Designing a minibinder for an S1C family serine protease

The target was an S1C family serine protease from Anaerotignum.

Target sequence: VAQDLLEDGTVTTPYIGIMGTSITSENVSLYKLPVGALIVEVTEGGPAAQAGIQAGDIITEFNGKTVMDMDSLSELVKETEIGQTVSVHIIRNGEKGMDLQLTIQDKNA

Starting binder: EEEEEEEEADDVVSPKRQRRIYERFVNKYGKLAKKGKSPKAVAALTKRLAKIAAIIANNPIRIL

The two are predicted to dock like this:
């Protein structure tokens, strides 16, 4: 099955505008952190920044699905459409989680 | 540089770039998190920052 490319004559790449890293099971146990994707930076003006995501946040759910690591987050982002608004659950500073709304943009816009 | 790498499915940051991002994170996040807080609150945040920084130092950074 063609996995990508014949969508139209314009290549689009959904993105959320973050640099992140995975929180491993060792990190979870050792540091008492939630499973998820740890946000290192957000792209200024990008979808994550507009949603209110900040460096230090941990994404634990995206679009109603559990985020286990950066790989699972990447796959979920690839499933979205440009202009789609999704719910993102984050843990900030070890406090109770919050839900944010993020609108997917085209990396190439 | 990102414009040149359109369509890269798994943007893994190079080790050199990761170190620069790590240093920027520790400097910037540490200052922002501590701004205007009591010494007790600062100590707590410093401990959390140390945990987060260790994770960033030891795991690949990806761009999404």
């Amino acid at each position: 099955v063609a996995q990508d490319l014949l969508e139209d004559g314009t290549v689009t790449t959904p993105y959320i505008g973050i640099m992140g890293t995975s929180i491993t099971s060792e990190n979870v146990s050792l540091y008492k952190l939630p499973v998820g994707a740890l946000i290192v930076e957000v792209t200024e003006g990008g979808p994550a920044a507009q949603a209110g995501i900040q460096a230090g946040d941990i994404i634990t759910e995206f679009n109603g699905k559990t985020v286990m690591d950066m790989d699972s987050l990447s796959e979920l982002v690839k499933e979205t459409e440009i202009g789609q608004t999704v719910s993102v659950h984050i843990i900030r500073n070890g406090e109770k989680g919050m839900d944010l709304q993020l609108t997917i943009q085209d990396k190439n816009a | 540089e990102e414009e040149e790498e359109e369509e890269e499915a798994d943007d893994v940051v190079s080790p050199k770039r990761q170190r620069r991002i790590y240093e920027r994170f520790v400097n910037k996040y540490g200052k922002l998190a501590k701004k205007g807080k009591s010494p007790k609150a600062v100590a707590a945040l410093t401990k959390r920052l140390a945990k987060i920084a260790a994770i960033i130092a030891n795991n690949p950074i990806r761009i999404l």

Every structure and outcome here was a computer prediction, and none was measured in a laboratory.

1. With leucine in place of Ile21 and tyrosine in place of Arg62, the binder's predicted affinity was higher than at the start. Leu21, in the first helix, kept contact with target Met19 and Glu41 but left Val40. Tyr62, in the terminal strand, gave up a salt bridge to target Asp71 and a hydrogen bond to Ser74, keeping the backbone bond to Gly20 and packing against Met70. Those polar contacts were apparently dispensable. This variant became the reference, the best design so far and the basis for further edits.

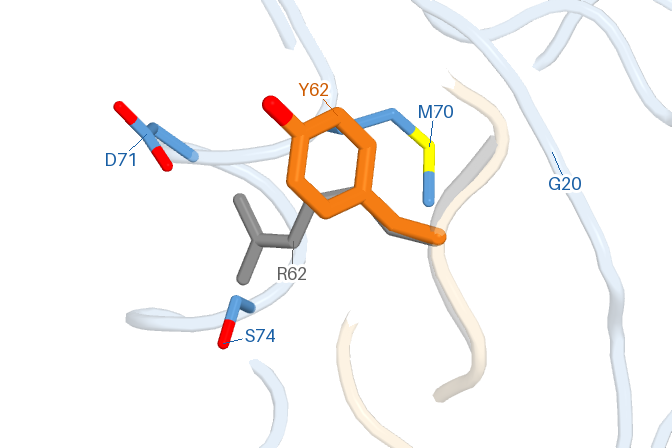
Tyrosine in place of Arg62, with the old side chain gray, the new one orange, and target Gly20, Met70, Asp71 and Ser74 blue. In every panel, a dashed line is a polar contact in that particular model; the description keeps to bonds found in a majority of the models.

2. The model suggested that leucine in place of Tyr29 and glycine in place of Tyr62 hindered recognition. In the first helix, Leu29 lost tyrosine's packing against target Ala55 and Gly56 and its hydrogen bond to Asn93. Gly62 kept its backbone bond but had no side chain to cover target Met70. Either loss could have mattered.

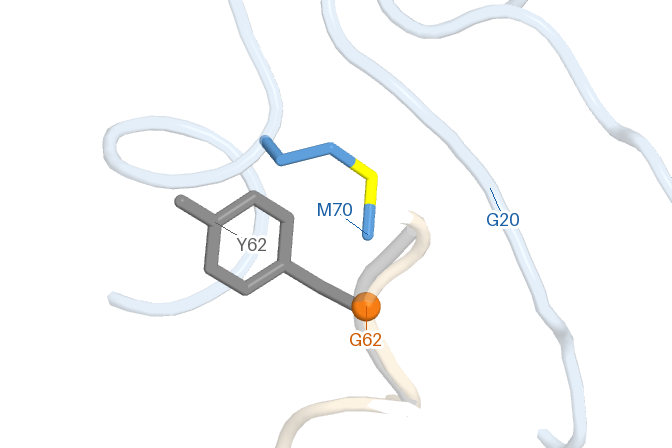
Glycine in place of Tyr62, beside target Gly20 and Met70.

3. With phenylalanine in place of Arg17, aspartate in place of both Pro60 and Tyr62, and threonine in place of Leu64, the target was expected to be held far more weakly. Asp62 brought a negative charge near target Asp71, and Thr64 no longer reached target Met70. Repulsion and poorer packing probably outweighed Phe17's added contact with target Met19. Asp60 preserved the backbone bond to target Thr21.

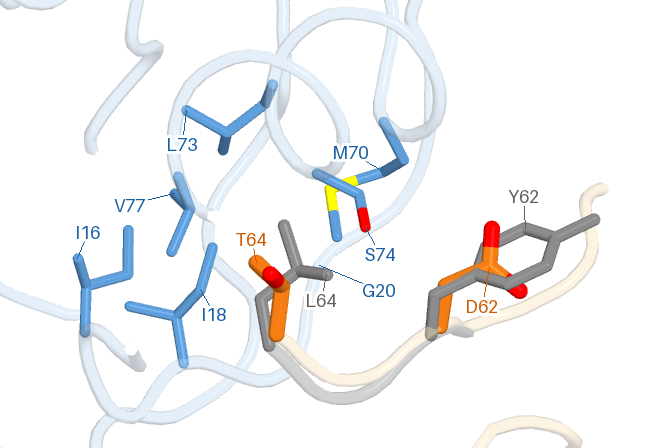
Threonine in place of Leu64 and aspartate in place of Tyr62, near target Ile18, Gly20, Met70 and Leu73.

4. For isoleucine in place of Phe25 and valine in place of Ile61, the computed verdict was strongly detrimental. The Phe25 ring had rested on target Ala55 and Gly56, whereas isoleucine only grazed Val40. In the loop before the binder's strand, Val61 retained target Met19 but lost Val40. Both smaller side chains seemed to underfill the interface.

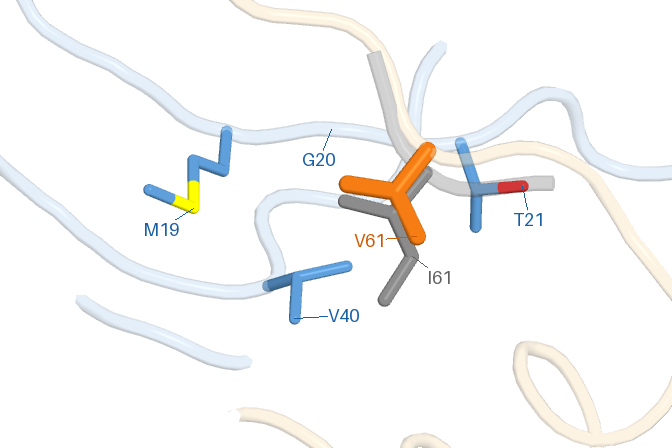
Valine in place of Ile61, near target Met19, Gly20, Thr21 and Val40.

5. With tryptophan in place of Asp10 and asparagine in place of Ile56, predicted affinity fell far below that of the reference. Binder loop position 10 made no lasting contact either way. Ile56, in the second helix, had packed against target Val40, which asparagine merely brushed. A polar amide probably suited this hydrophobic spot poorly.

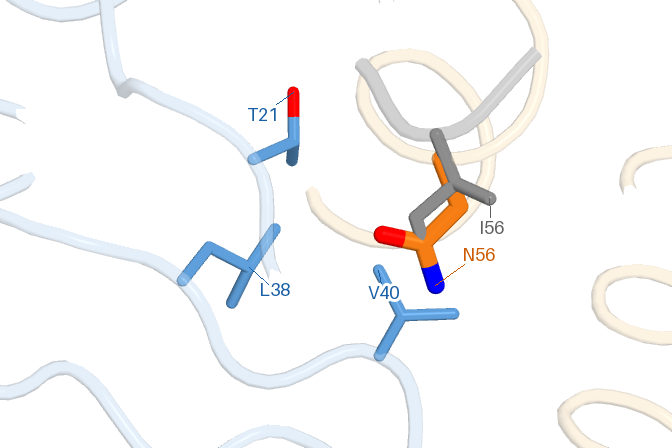
Asparagine in place of Ile56, near target Thr21, Leu38 and Val40.

6. Modelling suggested that isoleucine in place of Leu21, lysine in place of Arg24, phenylalanine in place of Leu45 and leucine in place of Ile61 greatly hindered recognition. Target Glu41 lost both Leu21's packing and Arg24's salt bridge. Phe45 let go of target Asn93, and the unedited Phe25 left target Ala55 and Gly56. Leu61 added contact with target Thr21, but the scattered losses apparently counted for more.

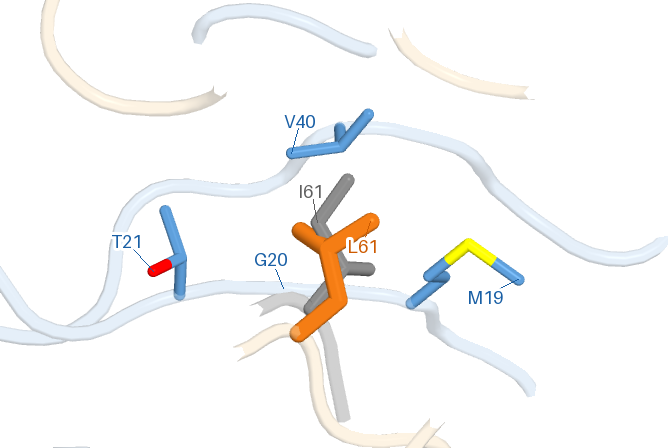
Leucine in place of Ile61, near target Met19, Gly20, Thr21 and Val40.

7. Adopting phenylalanine in place of both Tyr29 and Ile56, threonine in place of Ile55 and glycine in place of Ile63 was predicted to weaken the hold greatly. The binder could not be placed reliably, so its new contacts were unknown. The edits removed the hydroxyl suited to bonding with target Asn93 and replaced the isoleucines covering target Leu38 and Val40, while glycine may have loosened the strand.

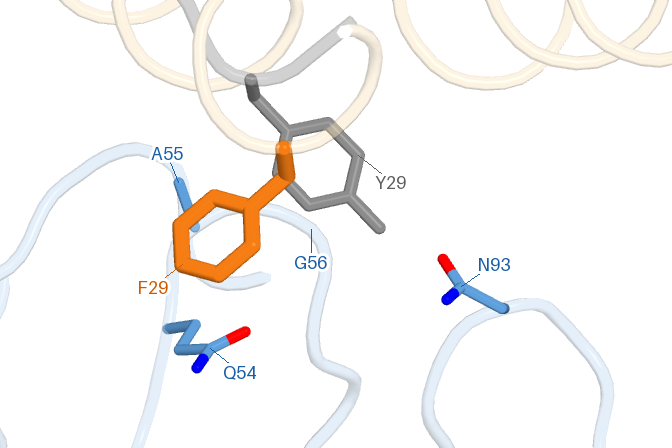
Phenylalanine in place of Tyr29, overlaid on the reference pose near target Gln54, Ala55, Gly56 and Asn93.

8. Leucine in place of Ile61 and lysine in place of Tyr62 were judged strongly detrimental by the model. Leu61 kept target Val40 but moved from Met19 toward Gly20 and Thr21, and binder Leu21 lost target Glu41. Lys62 kept tyrosine's contacts and added a salt bridge to target Asp71, so gaining a charge pair was not enough to improve this variant.

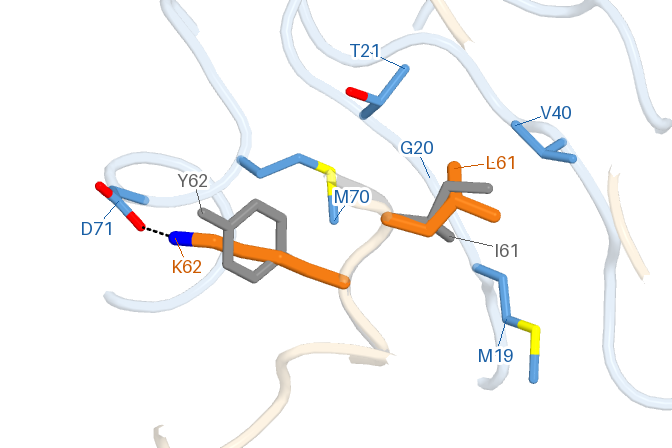
Lysine in place of Tyr62 and leucine in place of Ile61, near target Met19, Val40, Met70 and Asp71.

9. With valine in place of Leu21, phenylalanine in place of Arg48, asparagine in place of Ile55 and tyrosine in place of Asn59, predicted affinity was about the same. The binder shifted, and Phe48 traded target Asn93 and Gly94 for a largely hydrophobic patch including Tyr31, Leu33 and Leu38. Val21 gained target Val40, Asn55 lost isoleucine's packing, and Tyr59 stayed peripheral. Gains and losses may have cancelled, and the reference was retained.

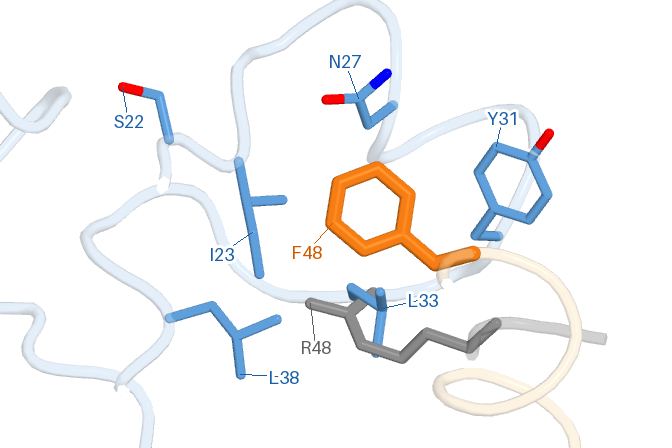
Phenylalanine in place of Arg48, with the old binder overlaid on the new pose near target Ile23, Tyr31, Leu33 and Leu38.

10. The model indicated that tryptophan in place of both Phe25 and Tyr62 hindered recognition. Trp62 spread beyond target Met70 onto Asp71 and Ser74, but Trp25 only skimmed target Val40 and Ala55. The binder's second helix also lost contact with target Asn93 and Gly94, perhaps because the larger ring at position 25 fitted poorly.

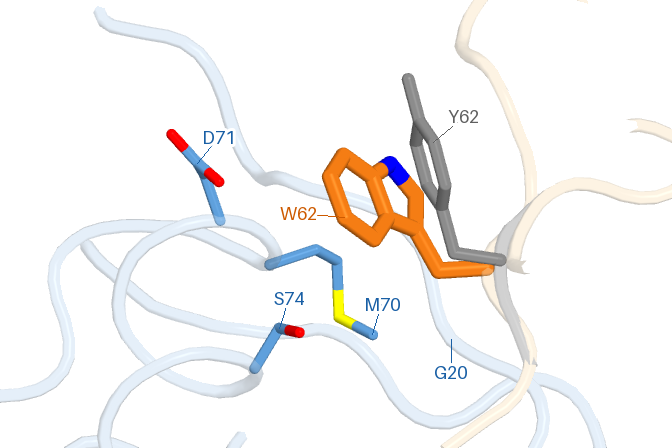
Tryptophan in place of Tyr62, beside target Gly20, Met70, Asp71 and Ser74.

11. With isoleucine in place of both Leu21 and Lys51, the target was expected to be held more weakly. Ile51, in the second helix, still lay against target Tyr31 but lost the hydrogen bond to its backbone. Ile21 gained target Val40 while binder Ile61 lost it, suggesting that packing was redistributed more than enlarged.

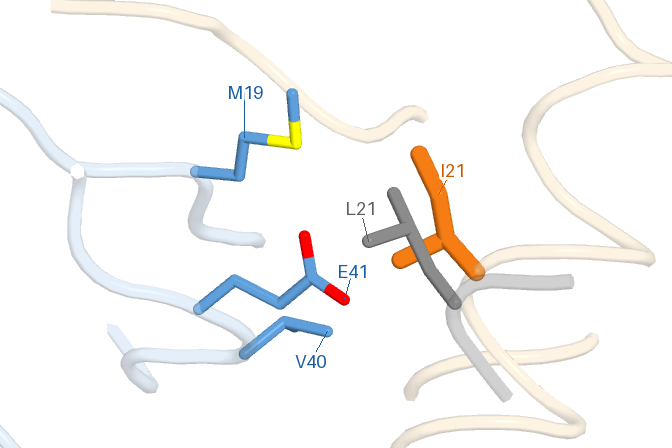
Isoleucine in place of Leu21, near target Met19, Val40 and Glu41.

12. For arginine in place of Lys28 and proline in place of Ala54, the computed verdict was beneficial. Lys28 had lacked a steady partner, whereas arginine formed a salt bridge from the first helix to target Glu41. Pro54, like alanine, hardly met target Tyr31, so its own contacts explained little. Nearby, binder Ile52 gained target Leu33, and binder Asn59 hydrogen-bonded to target Thr21 and Ser22. This became the reference.

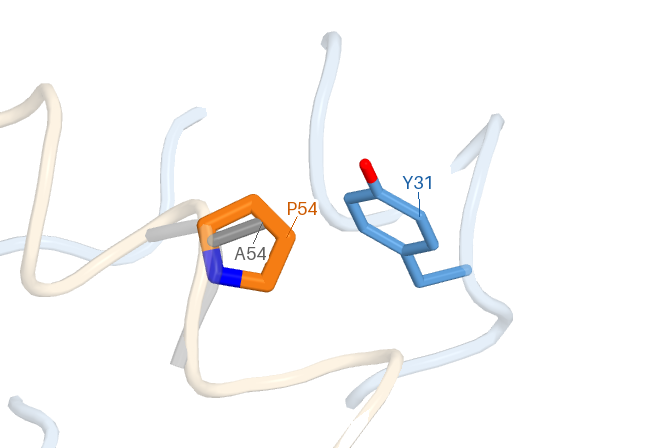
Proline in place of Ala54, near target Tyr31.

13. With histidine in place of Arg24, leucine in place of both Phe25 and Arg48, and methionine in place of Leu64, predicted affinity was far lower. The shorter, mostly neutral His24 lost the salt bridge to target Glu41. Leu25 surrendered the ring's packing against target Val40, Ala55 and Gly56, and Leu48 lost target Gly94. Met64 kept leucine's contacts and added target Ile16, so the damage probably arose elsewhere.

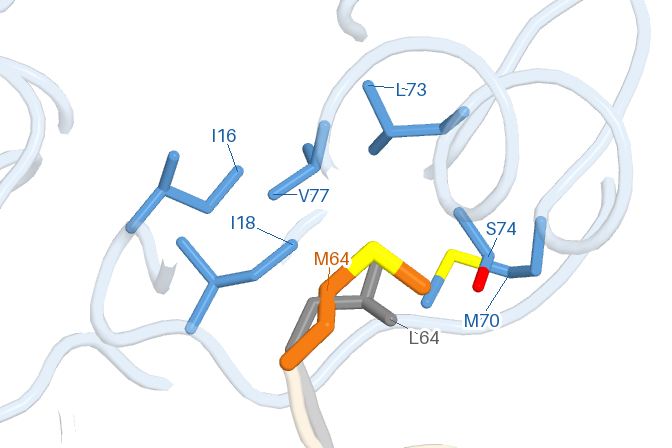
Methionine in place of Leu64, among target Ile16, Ile18, Met70 and Leu73.

14. Modelling suggested that isoleucine in place of Arg28 and valine in place of Leu64 greatly hindered recognition. No dependable structure of the complex emerged. Isoleucine could not form the salt bridge to target Glu41, and valine was plausibly too short for the pocket lined by target Ile18, Met70 and Leu73.

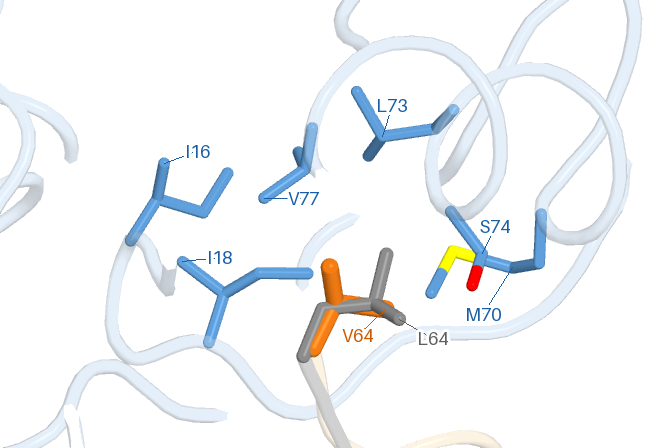
Valine in place of Leu64, among target Ile16, Ile18, Met70 and Leu73.

15. Adopting tyrosine in place of Arg17, tryptophan in place of Arg24, aspartate in place of Pro60 and lysine in place of Leu64 was predicted to loosen the hold greatly. Trp24 forfeited the salt bridge to target Glu41. Lys64 hydrogen-bonded to target Ser74 but lost Leu73, and its charge was probably costly in that hydrophobic pocket. Tyr17 gained packing against target Met19, and Asp60 kept its backbone bond.

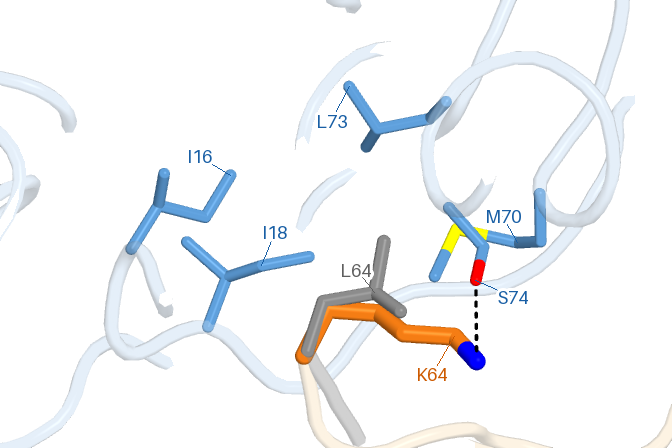
Lysine in place of Leu64, among target Ile18, Met70, Leu73 and Ser74.

16. Valine in place of Ala9, arginine in place of both Asn27 and Ala44, and isoleucine in place of Lys51 were judged beneficial by the model. From a previously idle position in the second helix, Arg44 bonded to the backbone of target Asn93 and formed a salt bridge with Glu95. Ile51 extended its packing from target Tyr31 to Leu33, while binder Val9 and Arg27 found no steady partners. Since Ile51 had also appeared in trial 11, Arg44 was a likelier contributor, though it was never tested alone. This became the reference.

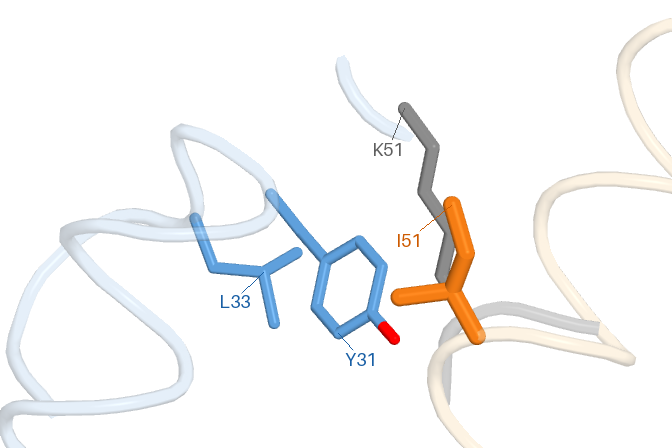
Isoleucine in place of Lys51, beside target Tyr31 and Leu33.

17. With leucine in place of Ala41 and asparagine in place of Arg48, predicted affinity was lower. Binder position 41 had no lasting target contact before or after. Arg48 had lain against target Asn93, whereas asparagine only grazed Leu33, so the shorter reach may have been the cost.

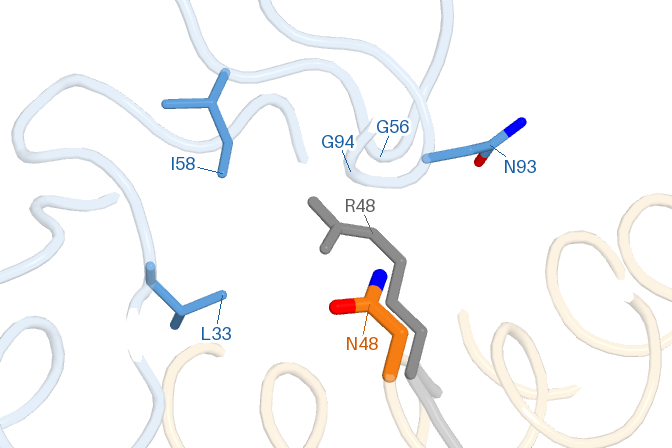
Asparagine in place of Arg48, near target Leu33, Asn93 and Gly94.

18. The model suggested that leucine in place of Phe25 and tyrosine in place of Arg48 hindered recognition. Tyr48 packed against target Asn93 and Gly94 and bonded to the backbone of Gly56. Leu25, however, kept target Ala55 while losing Val40 and Gly56, again pointing to the value of the phenylalanine ring.

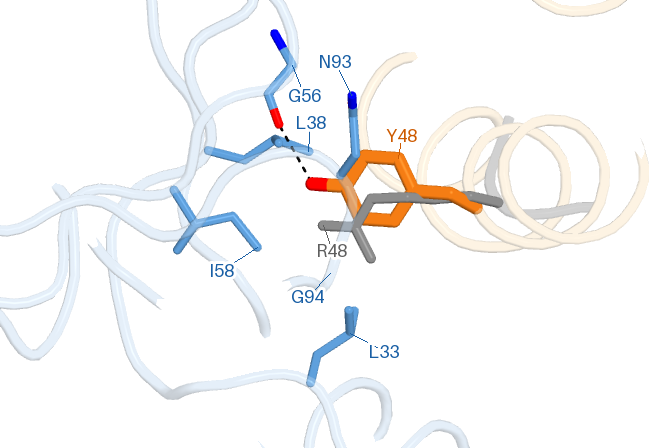
Tyrosine in place of Arg48, near target Gly56, Asn93 and Gly94.

19. With serine in place of Asp10 and tryptophan in place of Ile52, the target was expected to be held more weakly. Ser10 found no steady partner. Trp52 reached beyond target Leu38 to Leu33, Gly56 and Ile58, but binder Tyr29 lost its hydrogen bond to target Asn93. The bulky ring may have disturbed its neighbours, although hydrogen bonds gained elsewhere left the explanation uncertain.

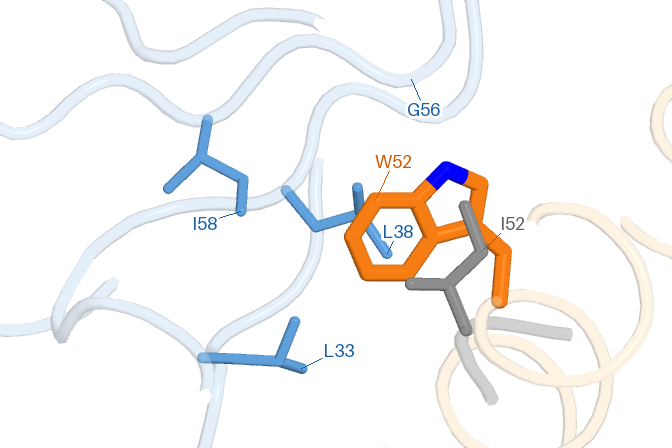
Tryptophan in place of Ile52, near target Leu33, Leu38, Gly56 and Ile58.

The best design was that of trial 16, which also carried the edits of trials 1 and 12. It was predicted to bind far better than the start, with a confidently modelled interface.

Final binder: EEEEEEEEVDDVVSPKRQRRLYERFVRRYGKLAKKGKSPKAVARLTKRLAIIAPIIANNPIYIL

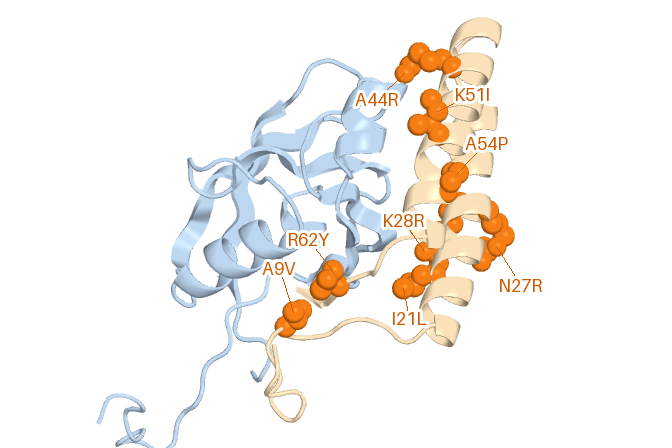
The final complex, with the target pale blue, the binder pale orange and side chains that differ from the start as orange spheres.

The predictions favored a terminal binder strand whose backbone paired with target Gly17, Ile18 and Gly20. On that strand, Tyr62 covered target Met70, and Leu64 filled the pocket of target Ile18, Met70 and Leu73. They also favored closely fitted hydrophobic side chains across target Met19, Leu38, Val40 and Ala55: leucine at binder position 21, phenylalanine at 25, and isoleucine at 52, 55, 56 and 61. Around this core, binder Arg24 and Arg44 paired with target Glu41 and Glu95, while binder Tyr29 and Arg48 engaged target Asn93. Arg28 was retained, although its salt bridge was absent from the final model.

Because edits always came in groups, these preferences remained inferences. The predictions argued against replacing binder Phe25, Ile61 or Arg24, placing a short or polar side chain at 64 or a polar one at 56, and setting an acid beside target Asp71.